The surface this nanobody covers on the co-chaperonin GroES, from Candidatus Kaiserbacteria, takes in a lysine-rich strand near the N-terminus, isoleucine-bearing strands beside it, and an acidic loop. All structures and binding effects described here are inferred by computation, not observed in experiments.

Target sequence: MKNATKKEIGIIPLGDRVLVRPLSEQELSTASSLGIILPDAAKKAQTGQGEVIAVGAGKTLDSGEKVAAPVAAGDRVLYSKYSYEEVSADGIDYHILSADNLLAVFK

Starting nanobody: QVQLQESGGGLVQPGGSLRLSCAASGSTSGIYARGWYRQPPGKQREWVATIFSTGYTNYADSVKGRFAISRDNAKNTVYLQMNDLKPEDTAVYYCNAYVGIVESWGQGTQVTVSS

Numbering runs sequentially along each chain, not by an antibody scheme, and residues are the binder's unless marked as the target's. At the outset, CDR3 pairs its backbone with the target's N-terminal strand, Tyr32 of CDR1 rests against target Arg21, Ile53 and Tyr94, and CDR2 reaches target Glu27 and Ile92. This design is the current lead.

## Trial 1: Ser53 and Tyr56

Would asparagine in place of Ser53 and phenylalanine in place of Tyr56, both in CDR2, raise or lower binding?

Prediction: Neither; binding likely stays about the same.

Ser53 only grazes target Glu51, whereas the longer asparagine hydrogen-bonds to target Arg21 and Glu51. Phe56 keeps target Gln26 and Glu27 but loses Ser24. New hydrogen bonds need not bring a net gain, perhaps because they replace bonds to water. Neither replacement is kept.

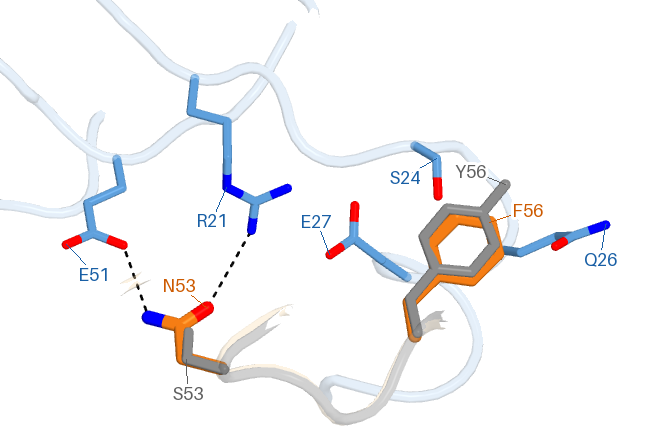
Asparagine in place of Ser53 and phenylalanine in place of Tyr56, with old side chains gray, new ones orange, and target Arg21, Ser24, Gln26, Glu27 and Glu51 blue. Throughout, dashed lines are the polar contacts of just the one model drawn; the text counts only contacts that most of the models share.

## Trial 2: Ala33 and Phe52

Do leucine in place of Ala33 in CDR1 and tryptophan in place of Phe52 in CDR2 make the association less stable?

Prediction: Yes, far less stable.

Ala33 just reaches target Ile92, and Phe52 lies against target Arg21 and Ile92. With both enlarged, the binder cannot be placed reliably. Crowding is plausible, but no contacts are available to confirm it. The current lead stands.

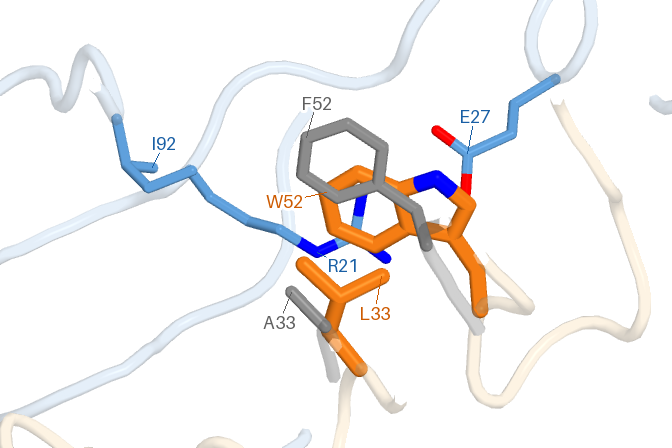
Leucine in place of Ala33 and tryptophan in place of Phe52, with target Arg21, Glu27 and Ile92.

## Trial 3: Phe52 and Tyr98

What should we expect from glutamine in place of Phe52 and, in CDR3, phenylalanine in place of Tyr98?

Prediction: Binding likely improves, and this becomes the current lead.

Glutamine still lies against target Ile92, and its amide adds hydrogen bonds the ring cannot make, to the backbone of target Gly91 and Asp93 and to that aspartate's side chain. Phe98 touches target Ile9 and Ile92 as tyrosine does. Tyr32 and Ala33 also settle against target Ile92, while Thr54 loses target Glu27. The contacts point toward glutamine, but the pair shares the credit.

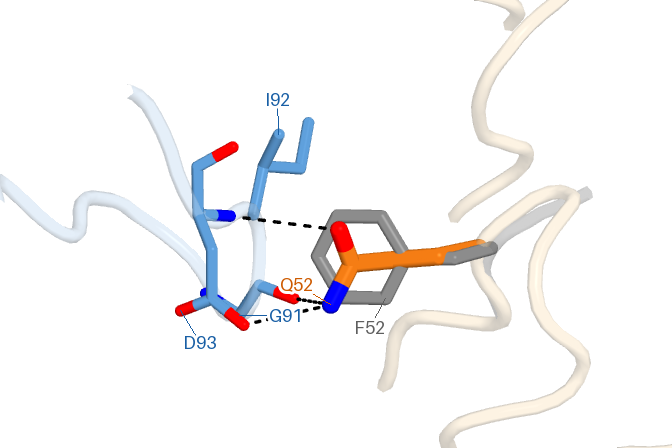
Glutamine in place of Phe52, the old binder laid onto the new pose, with target Gly91, Ile92 and Asp93.

## Trial 4: Ile101 and Ser104

Do leucine in place of Ile101 and glutamate in place of Ser104, both in CDR3, strengthen or weaken the complex?

Prediction: They do neither, so the current lead stays.

The binder shifts, and the backbone hydrogen bond at position 101 moves from target Ile9 to Lys7. Glu104 meets target Ala4, where serine only skims target Thr5 and Lys6. Tyr32 loses target Ile53 and Tyr94, so gains and losses may cancel.

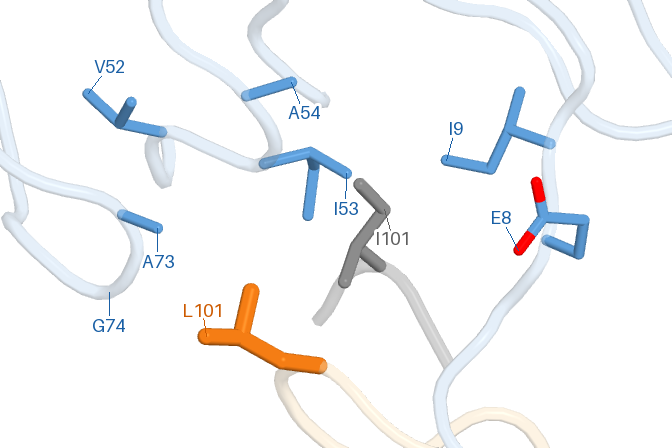
Leucine in place of Ile101, with target Glu8, Ile9, Ile53 and Ala73.

## Trial 5: Tyr32 and Gly100

Would serine in place of Tyr32 and serine in place of CDR3's Gly100 raise or lower binding?

Prediction: Lower it sharply, most likely.

Tyrosine spans target Arg21, Ile53, Ile92 and Tyr94, hydrogen-bonding to the last; Ser32 scarcely reaches target Arg21. Ser100 gains a hydrogen bond to target Glu51, but the binder shifts, and Phe98 and Ile101 lose contacts with target Ile9. One polar contact probably cannot repay the loss of a broad ring. Both replacements are dropped.

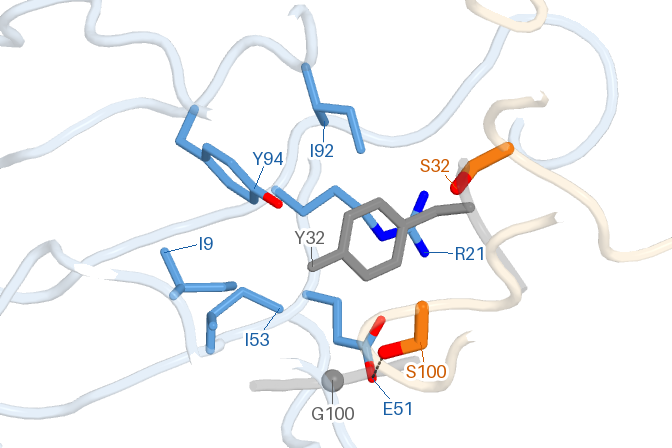
Serine in place of both Tyr32 and Gly100, with target Arg21, Glu51, Ile53, Ile92 and Tyr94.

## Trial 6: Ser53 and Glu103

Do arginine in place of Ser53 and histidine in place of CDR3's Glu103 destabilize the association?

Prediction: Yes, it becomes less stable, and neither is kept.

Where serine makes little contact, arginine forms a salt bridge with target Glu27 but also approaches target Arg21, whose like charge may offset the benefit. His103 keeps the backbone hydrogen bond to target Lys7 but loses glutamate's packing there. Either replacement could be responsible.

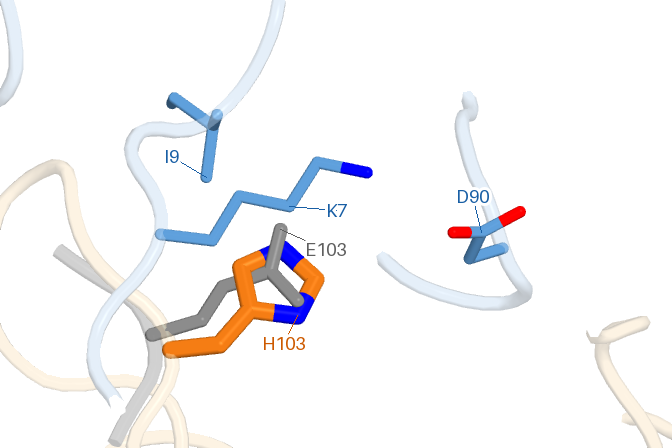
Histidine in place of Glu103, with target Lys7, Ile9 and Asp90.

## Trial 7: Tyr32 and Gly100

How should binding fare with phenylalanine in place of Tyr32 and arginine in place of Gly100?

Prediction: It is likely much impaired, leaving the current lead in place.

Phe32 keeps target Arg21 and Ile92 but loses Ile53 and Tyr94, having no hydroxyl to bond with the latter. Arg100, like glycine, makes only glancing contacts, and Gln52 loses its hydrogen bonds to target Asp93. The missing hydroxyl, arginine's bulk, or both may be the cause.

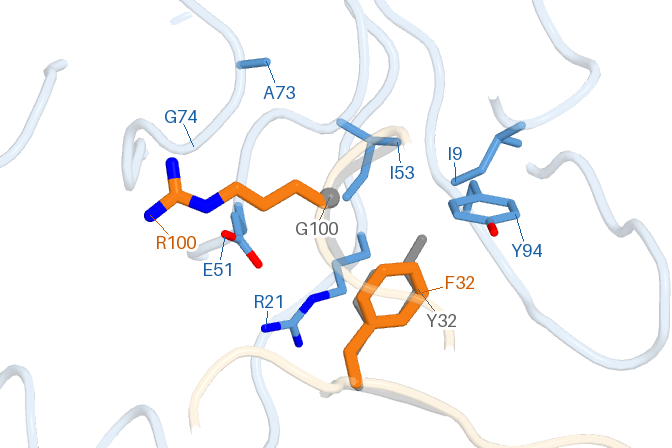
Phenylalanine in place of Tyr32 and arginine in place of Gly100, with target Arg21, Glu51, Ile53 and Tyr94.

## Trial 8: Val102 and Glu103

Do leucine in place of Val102 and serine in place of Glu103 strengthen or weaken the complex?

Prediction: They strengthen it, and both CDR3 replacements carry forward.

Valine touches target Lys6, whereas the longer leucine lies against target Glu8. Serine preserves the backbone pairing with target Lys7 and adds a hydrogen bond from its hydroxyl to that backbone. A short polar side chain may suit closely paired strands, though this trial cannot separate the two effects.

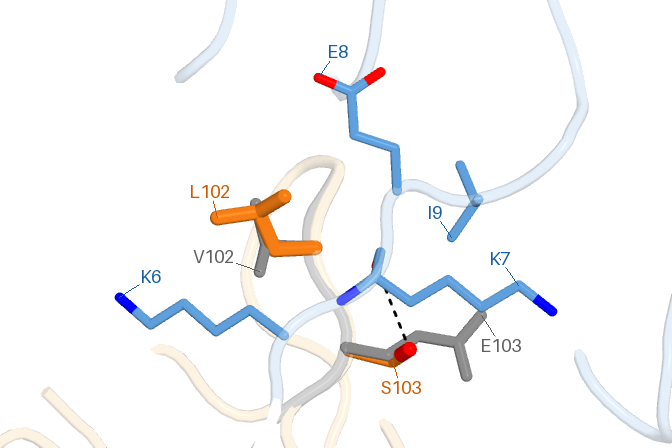
Leucine in place of Val102 and serine in place of Glu103, with target Lys6 through Ile9.

## Trial 9: Ile101

Would leucine in place of Ile101, on its own, raise or lower binding?

Prediction: Lower it, most likely, so isoleucine stays.

Isoleucine both touches target Ile9 and pairs with its backbone. Leucine instead meets target Ile53 and Ala73, while CDR3 slides toward the target's N-terminus and Tyr32 loses target Ile53 and Tyr94. Trial 4 shows a similar shift, suggesting that side-chain branching here helps keep the strands in register.

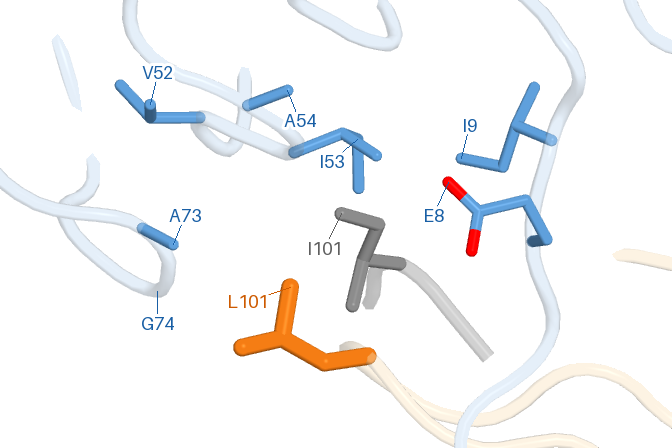
Leucine in place of Ile101, with target Ile9, Ile53 and Ala73.

## Trial 10: Asn58

Does aspartate in place of Asn58, in CDR2, make the association less stable?

Prediction: Yes, stability falls, and asparagine is retained.

Both side chains sit against target Gly91, but elsewhere Tyr32 loses target Tyr94 and Ile101 loses its packing with target Ile9. A negative charge may be unwelcome beside a loop that already carries target Asp90.

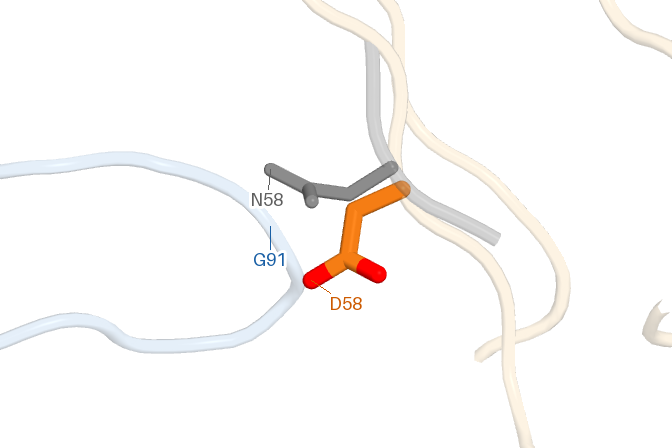
Aspartate in place of Asn58, with target Gly91.

## Trial 11: Ser104

What outcome should we expect from aspartate in place of Ser104?

Prediction: Binding likely improves, making this the current lead.

Serine only brushes target Thr5 and Lys6, while aspartate forms a salt bridge with that lysine. Tyr37 and Phe98 gain contact with target Lys7, although Ser103 loses its side-chain hydrogen bond. Matching the strand's positive charge probably explains the gain.

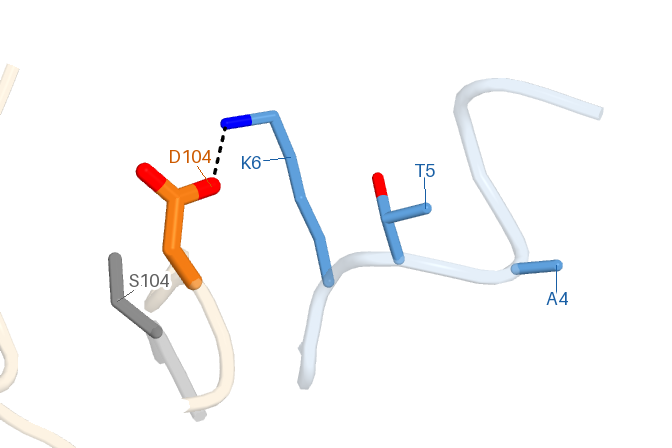
Aspartate in place of Ser104, with target Ala4, Thr5 and Lys6.

## Trial 12: Ile101

Does valine in place of Ile101 strengthen or weaken the complex?

Prediction: It weakens it and is set aside.

Valine keeps both the backbone bond to target Ile9 and the packing against target Ile53, so the contacts do not explain the loss. With one carbon fewer, it may fill the space less completely.

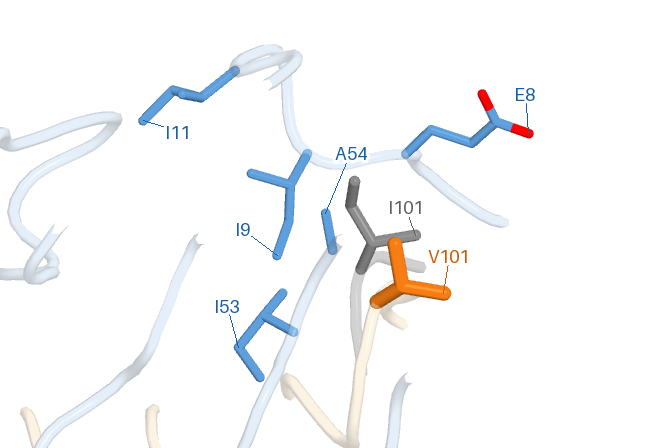
Valine in place of Ile101, with target Glu8, Ile9 and Ile53.

## Trial 13: Ser103 and Asp104

Would glutamate in place of both Ser103 and Asp104 raise or lower binding?

Prediction: Lower it greatly, most likely.

The backbone bond to target Lys7 and the salt bridge to target Lys6 both vanish, leaving two glutamates that hardly meet the target. Tyr32 also loses target Tyr94. Negative charge alone seems insufficient on this strand without suitable geometry. The current lead holds.

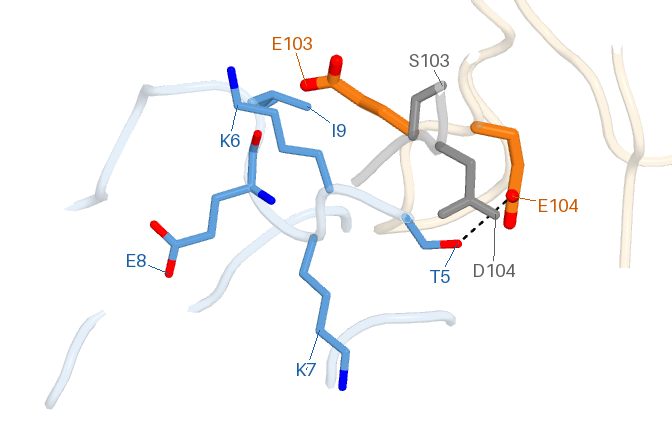
Glutamate in place of both Ser103 and Asp104, with target Thr5 through Ile9.

## Trial 14: Ser103

Does glutamate in place of Ser103, by itself, destabilize the association?

Prediction: Yes, it becomes less stable, so serine remains.

Glutamate lies against target Lys7 but lacks serine's backbone bond to it. This isolates a preference for serine over glutamate here. The loss is smaller than in trial 13, suggesting that lengthening Asp104 adds its own cost there.

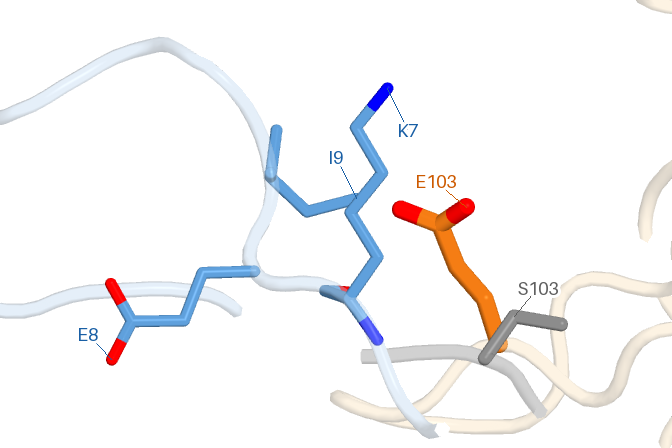
Glutamate in place of Ser103, with target Lys7, Glu8 and Ile9.

## Trial 15: Tyr32

How should asparagine in place of Tyr32 compare with the current lead?

Prediction: Binding is likely impaired, and tyrosine stays.

Asparagine reaches target Arg21 but gives up target Ile53, Ile92 and Tyr94. Gly100 and Ile101 pick up contacts with target Tyr94, apparently too little to substitute for the ring and its hydroxyl.

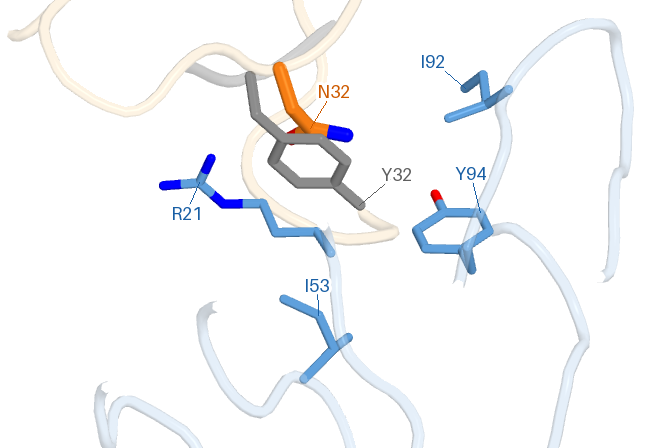
Asparagine in place of Tyr32, with target Arg21, Ile53, Ile92 and Tyr94.

## Trial 16: Ser53

Does glutamate in place of Ser53 strengthen or weaken the complex?

Prediction: It weakens it severely and is discarded.

Serine lightly touches target Arg21, Ser24 and Glu27; glutamate merely skims target Ser24 and Gln26, and Gln52 loses packing against target Asp93. These small changes hardly explain so large a loss, though repulsion from target Glu27 or Glu51 is possible.

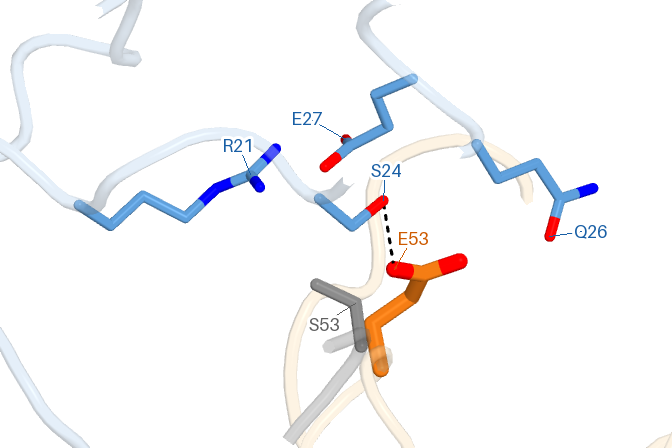
Glutamate in place of Ser53, with target Arg21, Ser24, Gln26 and Glu27.

## Trial 17: Ala33

Would tryptophan in place of Ala33 raise or lower binding?

Prediction: Lower it drastically, most likely, so alanine is kept.

Alanine's methyl group sits against target Ile92, whereas tryptophan yields no trustworthy bound arrangement. Together with trial 2, this suggests little room for a large side chain.

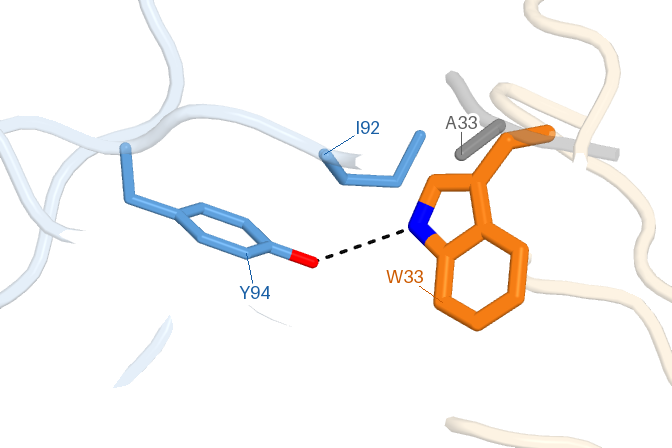
Tryptophan in place of Ala33, with target Ile92 and Tyr94.

## Trial 18: Leu102

Does isoleucine in place of Leu102 make the association less stable?

Prediction: Yes, stability drops, and leucine stays.

Isoleucine keeps leucine's contact with target Glu8 and even adds target Lys6, so the contacts leave this result unexplained. Branching nearer the backbone may fit less comfortably here.

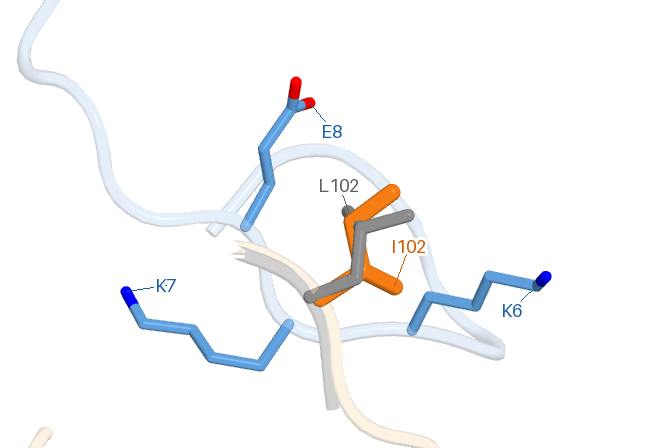
Isoleucine in place of Leu102, with target Lys6, Lys7 and Glu8.

## What this target wants

The best design comes from trial 11 and carries Gln52, Phe98, Leu102, Ser103 and Asp104. It is predicted to bind far better than the starting nanobody, with moderate confidence in the modelled interface.

Final sequence: QVQLQESGGGLVQPGGSLRLSCAASGSTSGIYARGWYRQPPGKQREWVATIQSTGYTNYADSVKGRFAISRDNAKNTVYLQMNDLKPEDTAVYYCNAFVGILSDWGQGTQVTVSS

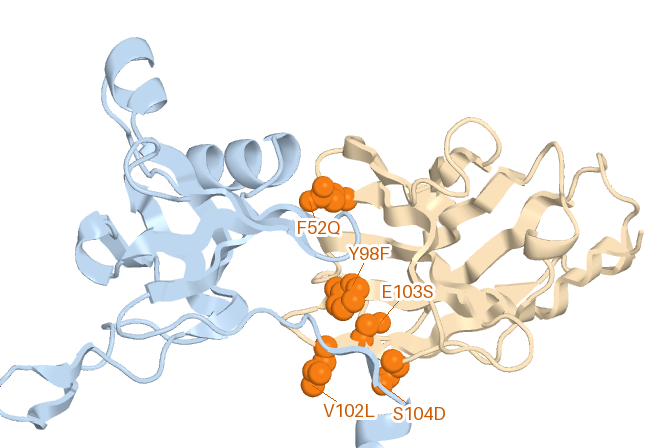
The whole final complex, with the target pale blue, the binder pale orange, and side chains that differ from the start as orange spheres.

Along the target's N-terminal strand, the predictions favor backbone pairing through Ile101, Ser103 and Trp105. Shape matters: isoleucine is preferred at 101, leucine at 102, a small serine at 103, and at 104 an aspartate that reaches target Lys6.

Around target Ile92, they favor tyrosine at 32, a small residue at 33, and Gln52 together with Phe98, the amide bonding to target Gly91 and Asp93 and the ring covering target Ile9 and Ile92. Tyr37, Trp47, Thr50 and Asn58 add hydrogen bonds to the loop at target Asp90 and Gly91.

The predictions argue against bulk at 33, smaller side chains at 32, negative charge at 53, 58 or 103, and replacements that pull CDR3 away from its pairing with the target strand.